Redesigning a nanobody against a VapC family toxin

The target is a VapC family toxin from a type II toxin-antitoxin system of Phascolarctobacterium. The site is a largely helical surface with an adjoining loop, and it mixes nonpolar, polar and charged residues.

Target sequence: MDNKEKQLRSVFLDTNIWIELLALRTPREEHEKKQSAQASALLKSLLSDKRRICSCYEQLIEIVNAIQKVKQKAFSKKQKEAGKKGIGSVKEYRRYPEFSATAAVCKMAIEDIKHMADVEQHADVPIEQILDNLHLIDINDYIYYNYCKKNNLEMYTFDKELKELDKFTVVTLLS

Starting nanobody: QVQLVESGGGLVQPGRSLRLSCAASGYEGIILYMAWYRQAPGKQRELVASILIRGSTRYADSVKGRFTISRDNGKNTVYLQMNSLKPEDTAVYYCNVNYGDYWGQGTQVTVSS

Here is the predicted structure of the unmutated complex.
């Protein structure tokens, strides 16, 4: 078979890669700048190769929660810079009119991710398997890893520990 | 430092056209989302049009068929072609990139006799 005709696996981007691509805040520290650059380079490569990107409903929920947290922290910083008390949680942030803009960002980002990725309704990872592995790995990482294994996806991540647990050539580490 | 520089605004008569452009500089990452927003006096800022890196577009109902958004990924520049302008299009137009705090300072568009 001609190498040009060889099809690569569809890909799954770890949530932190999506958050970097959404560029919700300006990276300031060197490790943040490196991760932002790696996420951008990956996406450029995937688009150039016309690779299919996959996600699942569980990941969309995690992304929405992450956007809210990033925006709450940015708002809290602005409050402190204006001499006001910081905002300690998303629950508190919801009481401010500014939260409406954050909700709009969540809606736009999820709609746009659905235009870039094929989103599975459910990852269908059994709860018993999740519970048996709580001491080894984050719940979301376990769900995504097994979703990718089941569907023969290449999972990209910054997480070295996830790569070390990978016995089935599922994970590609960005580092 | 990321900087967004809008240009192309001005005063025009109803029915005429304007082309806005916005160049993003100092941003080293990929720009997934580029958009134009506008804000008229006494109103909230509203999305006018957006375009994703793969070319998918979104338009406000009030501008569909009259406005066209496009982007040049090599120059990190987004454009808004505004045809058949109406007095209701009078606003400050803002460029926005990605889902964060990357906003331009705005360019005034005034449609008046």
């Amino acid at each position: 078979m001609d190498n040009k005709e060889k099809q690569l696996r569809s890909v799954f981007l770890d949530t932190n890669i999506w958050i970097e691509l959404l560029a919700l805040r300006t990276p300031r520290e060197e490790h943040e700048k490196k991760q932002s650059a790696q996420a951008s380079a990956l996406l450029k490569s995937l688009l150039s190769d016309k690779r299919r990107i996959c996600s699942c409903y569980e990941q969309l929920i995690e992304i929405v929660n992450a956007i809210q947290k990033v925006k709450q922290k940015a708002f809290s910083k602005k409050q402190k810079e204006a001499g006001k008390k910081g905002i300690g949680s998303v629950k508190e942030y919801r009481r401010y009119p500014e939260f409406s803009a954050t909700a709009a960002v969540c809606k736009m980002a999820i709609e746009d991710i659905k235009h870039m990725a094929d989103v599975e309704q459910h990852a269908d990872v059994p709860i018993e398997q999740i519970l048996d592995n709580l001491h080894l790995i984050d719940i979301n990482d376990y769900i995504y890893y097994n979703y990718c294994k089941k569907n023969n996806l290449e999972m990209y991540t910054f997480d070295k520990e996830l790569k070390e647990l990978d016995k089935f050539t599922v994970v590609t580490l960005l580092s | 430092q990321v900087q967004l520089v809008e240009s192309g605004g001005g005063l025009v008569q109803p029915g005429r056209s304007l082309r806005l452009s916005c160049a993003a500089s100092g941003y080293e990452g990929i720009i997934l989302y580029m958009a134009w927003y506008r804000q008229a006096p006494g109103k909230q800022r509203e999305l006018v049009a957006s375009i994703l890196i793969r070319g998918s577009t979104r338009y406000a109902d009030s501008v569909k068929g009259r406005f066209t958004i496009s982007r040049d990924n090599g120059k990190n520049t987004v454009y808004l072609q505004m045809n058949s302008l109406k007095p209701e299009d009078t606003a400050v137009y803002y460029c926005n990139v990605n889902y964060g705090d990357y906003w331009g300072q705005g360019t005034q568009v005034t449609v008046s006799s």

Residues are numbered sequentially along each chain, not by an antibody scheme. All structures and changes in binding here come from computation, not experiment. Each variant is made from the best design so far, called the reference, and compared with it.

What does I30T/L32Y do in CDR1, where I30 lies against the target's S40, L43 and K44, and L32 against its M116? The predicted effect is negative. No reliable binding pose emerges, but added hydroxyl groups may be a poor match for nonpolar neighbors such as L43 and M116.

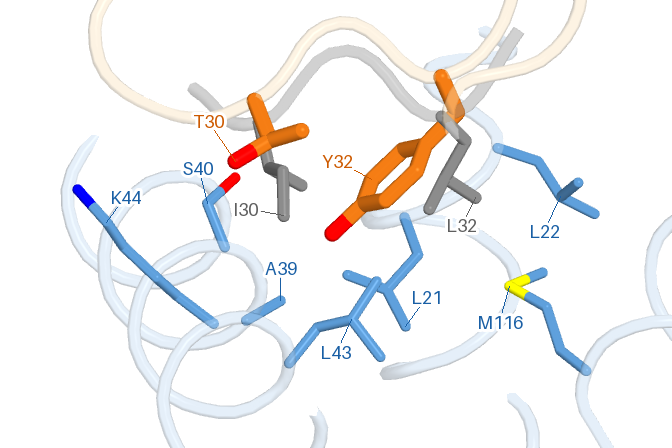
I30T/L32Y near target S40, L43, K44 and M116, with old side chains gray, new ones orange and target residues blue. Throughout, dashed lines are the polar contacts of just the one model drawn; a bond that most other predictions lack is treated as absent in the text.

What about L52T/Y99S? In CDR2, L52 touches target D112. In CDR3, Y99 hydrogen bonds to that aspartate and rests against target L22, M108 and A109. The result is a large predicted loss, with an uncertain pose. Serine is probably too short to replace the ring, though either edit could contribute.

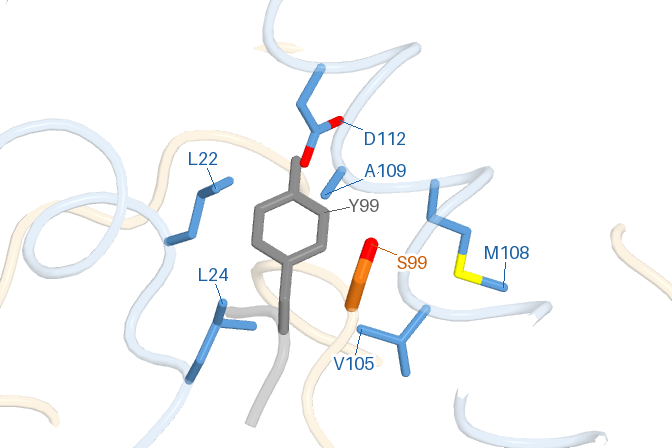
Y99S among target L22, M108, A109 and D112.

How does Y99V/Y102H fare, changing the same tyrosine along with Y102, which hydrogen bonds to target T26? It is computed to be strongly unfavorable, and the binder cannot be placed with confidence. Valine is nonpolar, but lacks tyrosine's reach and hydroxyl, which may matter here.

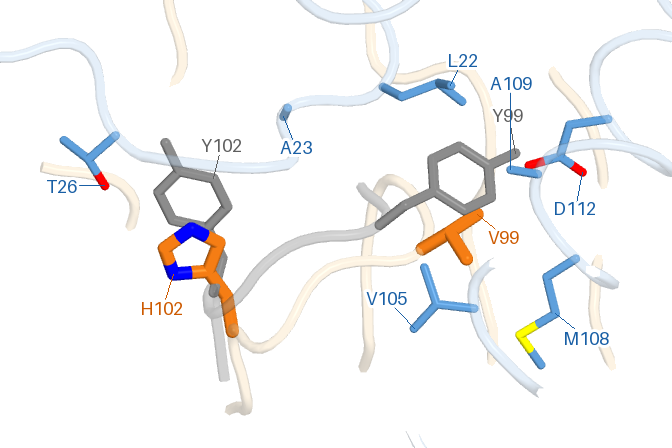
Y99V/Y102H with target L22, T26, M108 and D112.

What happens with L32F/R54N, given that L32 meets target M116 and R54 meets target L47? There is a predicted gain, and this variant becomes the reference. F32 reaches target L21, L22 and L43 as well as M116, while N54 touches L47 and M116. Binder I53 picks up target L43, and Y99 adds target V105 but loses a backbone hydrogen bond to L22. The phenyl ring plausibly fills the nonpolar patch more fully, although the two edits are not separated.

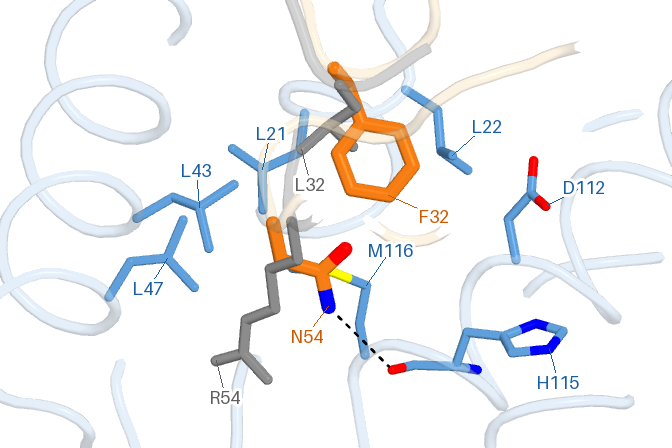
L32F/R54N beside target L21, L22, L43, L47 and M116.

How does CDR2 respond to I53D/N54F? I53 contacts target L43 and L47, and N54 contacts target L47 and M116. The predicted effect is strongly negative. In the new pose, D53 hydrogen bonds to target S40, F54 lies over target L43, K44 and L47, and F32 loses target L22. Placing a charge beside leucines may be what displaces the loop.

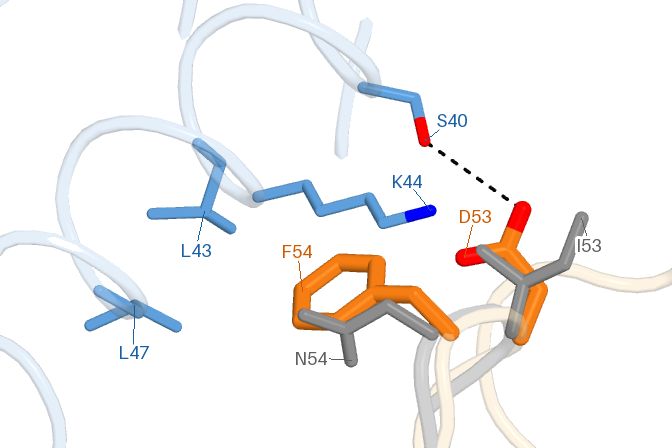
I53D/N54F near target S40, L43, K44 and L47, with the old binder laid onto the new pose.

What follows from Y99W/Y102S, which replaces the tyrosines that hydrogen bond to target D112 and T26? A large loss is predicted, with no dependable model of the complex. Tryptophan may not reproduce the geometry of the first bond, and serine may fall short of the second.

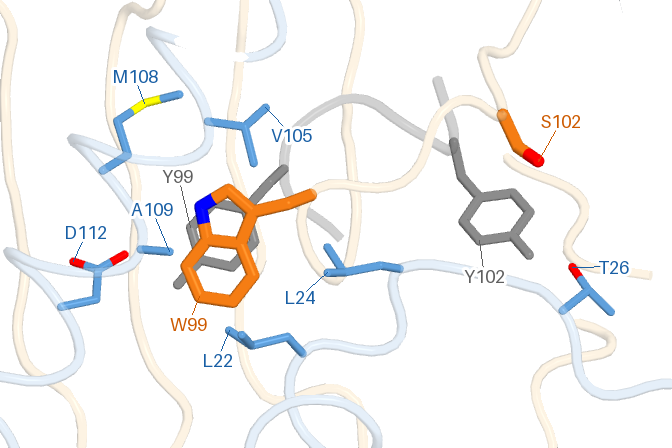
Y99W/Y102S with target L22, T26, V105 and D112.

And Y27E/Y99F? Y27 only grazes target A23, while Y99 offers its hydroxyl to target D112. This pair is computed to be highly unfavorable, and its pose is unresolved. Phenylalanine keeps the ring and drops only the hydroxyl, which suggests that the hydrogen bond matters, but the new charge at binder position 27 could also be costly.

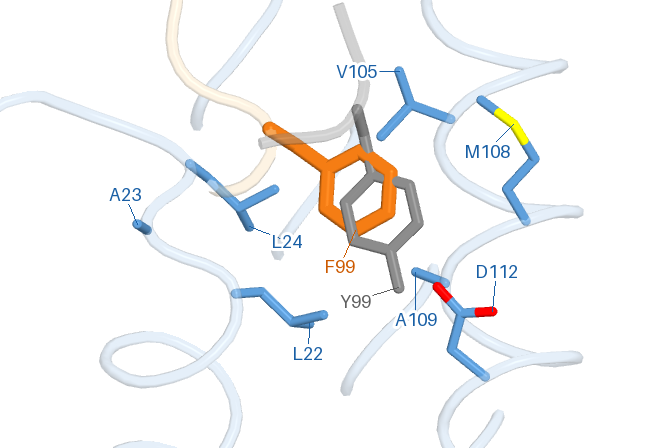
Y99F amid target L22, M108, A109 and D112.

What comes of N54T/Y99K, with N54 beside target L47 and M116, and Y99 bonded to the acidic target D112? The predicted loss is large, and no trustworthy contacts emerge. Lysine could in principle pair with aspartate, but its charge probably sits badly among target L22, V105 and M108.

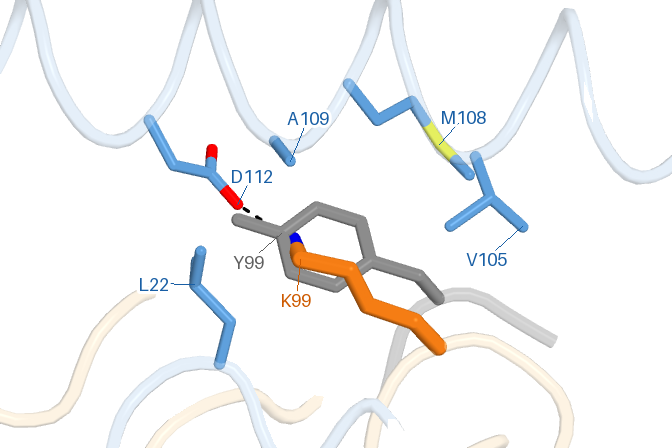
Y99K near target L22, V105, M108 and D112.

How does N98M/Y99S compare? N98 touches target A23, next to where Y99 spans target L22 through D112's helix. The predicted effect is strongly negative, with the binder's placement in doubt. Serine at 99 has now fared poorly with two different partner edits, pointing to the missing tyrosine as a shared cause.

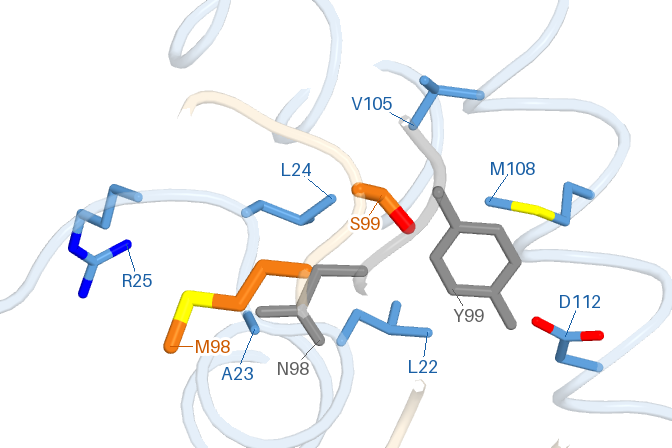
N98M/Y99S by target L22, A23, M108 and D112.

What does Y27F/D101L change, when Y27 brushes target A23 and D101 forms a salt bridge with target K71? It brings a large predicted gain and becomes the reference. L101 settles against target loop residues L24 and R25, F27 makes no lasting contact, and I53 loses target L43. The contacts suggest that leucine against this loop is worth more than a salt bridge competing with water, though a role for F27 is not excluded.

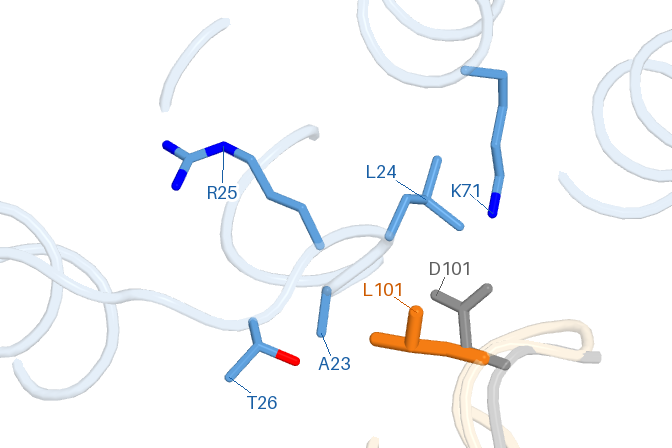
D101L with target L24, R25 and K71.

Where does N54Q/Y99W lead? In this reference, N54 hydrogen bonds to the backbone of target H115, and Y99 counts target L24 among its neighbors. The variant is computed to be strongly unfavorable. Q54 touches only target M116. W99 stays in the tyrosine's niche but loses target L24, A109 and the hydrogen bond to D112, and N98 loses its bond to the backbone of target A23. The larger side chains seem to keep contact at the expense of polar fit.

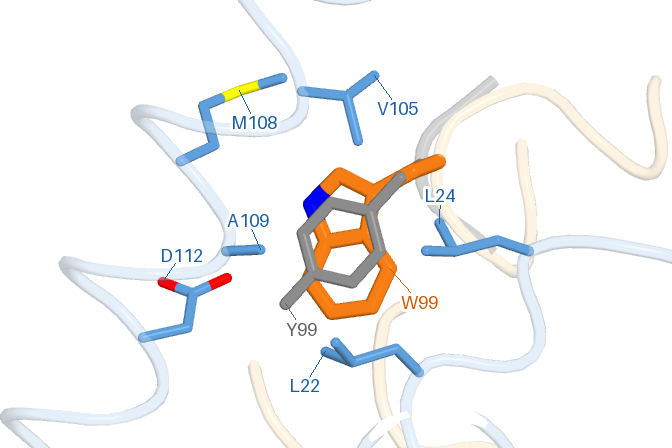
Y99W among target L22, L24, M108, A109 and D112.

What is the effect of Y99I/L101P, replacing the tyrosine at target D112 and the leucine at target L24 and R25? It is a large predicted loss, without a convincing pose. Isoleucine's side chain cannot hydrogen bond, and proline may distort the CDR3 backbone.

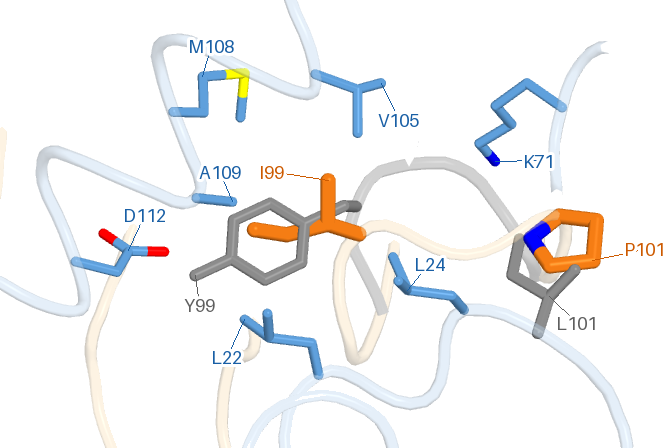
Y99I/L101P near target L22, L24, M108 and D112.

How about S56T/N98I? S56 makes faint contact with target H115, and N98 hydrogen bonds to the backbone of target A23. The predicted effect is strongly negative. T56 lies against H115 and I98 against A23, but the bond at 98 is gone. Despite some new contacts elsewhere, N54 also loses its bond to target H115, and L101 leaves target L24. A branched nonpolar residue at 98 may be ill suited to the polar backbone nearby.

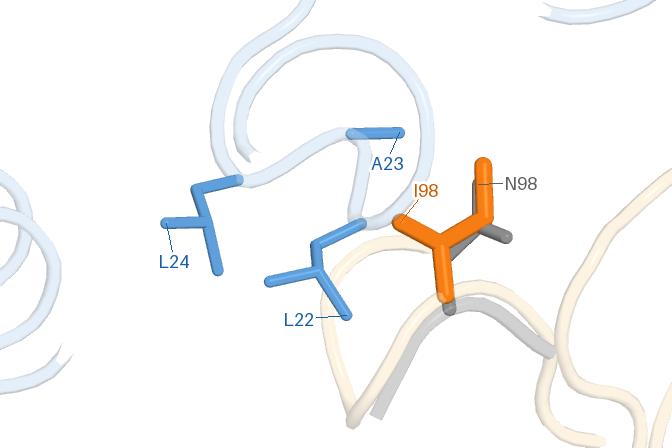
N98I beside target L22, A23 and L24.

What does F32L/Y33T do, with F32 nestled among target W18, L21, L22, L43 and M116, and Y33 skimming target M108 and D112? Predicted binding is essentially unchanged, and the reference stays. L32 has only a light hold on the nonpolar patch, whereas T33 hydrogen bonds to D112. A loss at one position may offset a gain at the other.

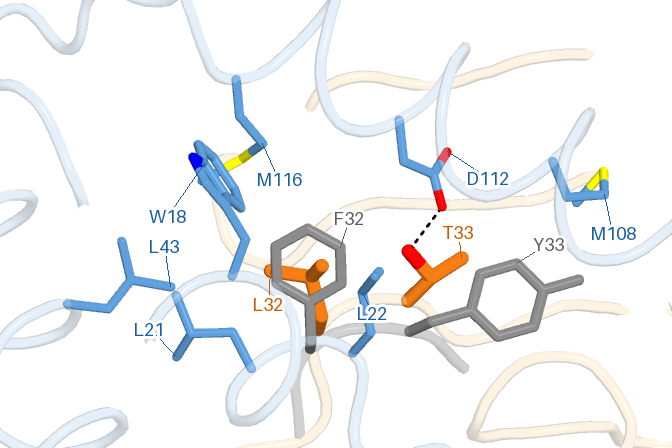
F32L/Y33T with target W18, L21, L43, D112 and M116.

What about Y33R/N98H, where Y33 is only loosely in touch with target M108 and D112, and N98 bonds to target A23? The pair is computed to be favorable and is carried forward as the reference. R33 forms a salt bridge with D112, and H98 keeps contact with A23 without the hydrogen bond. I30 gains target L21, while L101 loses target L24. The new charge pair is a likely source of the gain, but neither edit is tested alone.

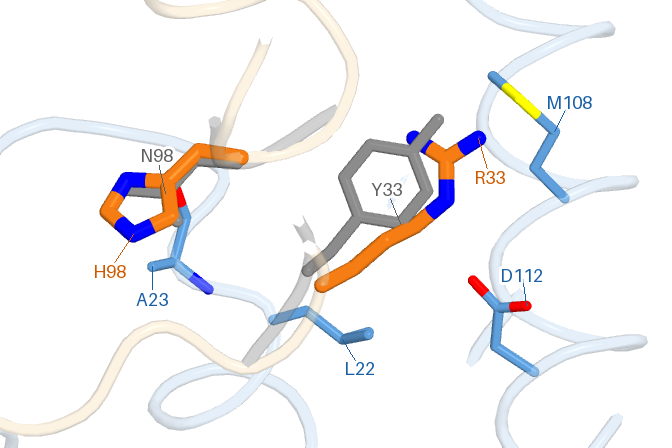
Y33R/N98H near target A23, M108 and D112.

How does R33V/H98V fare at those same contacts with target D112 and A23? It gives a predicted loss. V98 still meets A23, but V33 hardly reaches D112, and I30 and Y99 lose target L21 and L24 respectively. Removing the salt bridge probably accounts for part of the change.

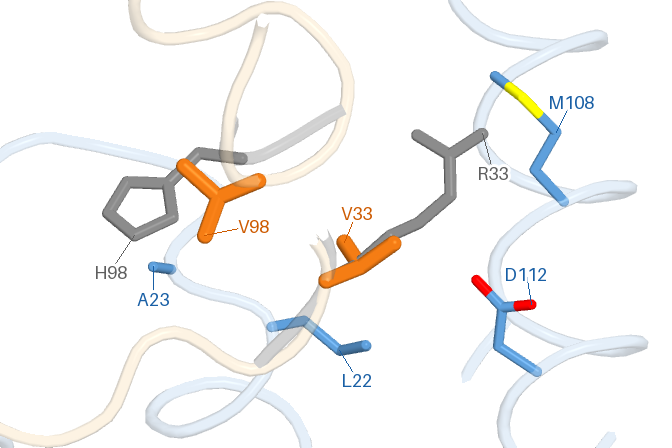
R33V/H98V by target A23, M108 and D112.

What happens with G29R/I30S? G29 just reaches target S40, while I30 touches target L21 and K44 and bonds to S40 through its own backbone. The predicted effect is about neutral, so the reference is kept. R29 hydrogen bonds to target S36 and the backbone of E20 and L21, while S30 retains only the backbone bond. New polar contacts may compensate for lost nonpolar ones.

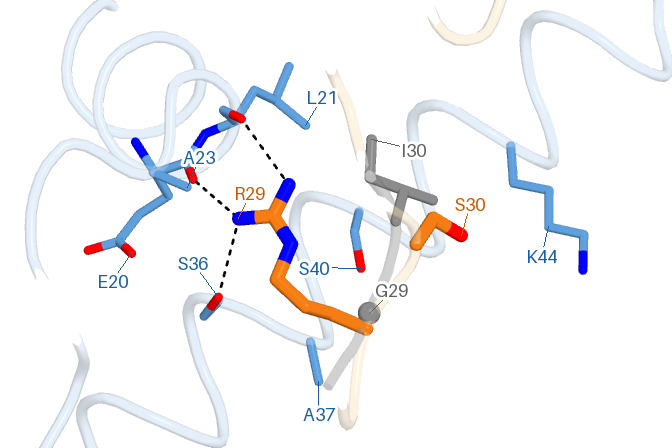
G29R/I30S with target E20, L21, S36, S40 and K44.

The best design overall carries Y27F/L32F/Y33R/R54N/N98H/D101L. Its interface is modelled with confidence, and its predicted gain over the start is large.

Final sequence: QVQLVESGGGLVQPGRSLRLSCAASGFEGIIFRMAWYRQAPGKQRELVASILINGSTRYADSVKGRFTISRDNGKNTVYLQMNSLKPEDTAVYYCNVHYGLYWGQGTQVTVSS

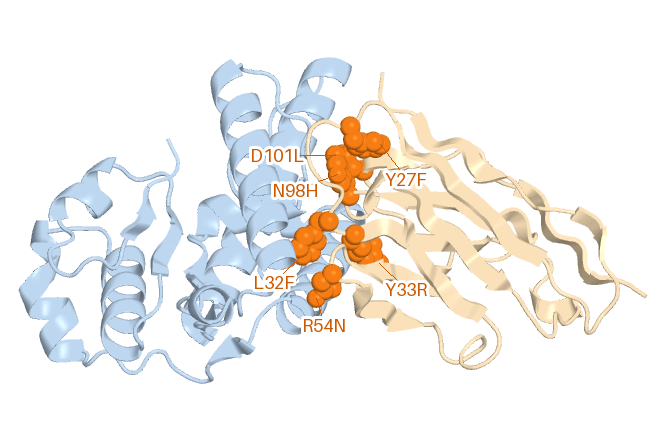
The final complex, with the target pale blue, the binder pale orange and side chains that differ from the start as orange spheres.

What, then, does this target want from a binder? Most consistently, the predictions favor tyrosine at binder position 99, with its ring among target L22, V105, M108 and A109 and its hydroxyl at D112. Every variant replacing it shows a large predicted loss, even with another aromatic residue, though each also carries a second edit.

Around that anchor, the predictions favor nonpolar side chains on the binder: F32 in the patch formed by target W18, L21, L22, L43 and M116, I53 against target L47, and L101 along the target loop at R25. They also favor well-placed polar partners, with binder R33 joining R58 at target D112, N54 reaching the backbone of target H115, and Y102 bonded to target T26. Binder positions 29 and 30 appear more flexible in what they accept. As far as paired edits can show, the choices to avoid are replacing Y99, putting an acid at 53, and putting an aliphatic side chain at 98.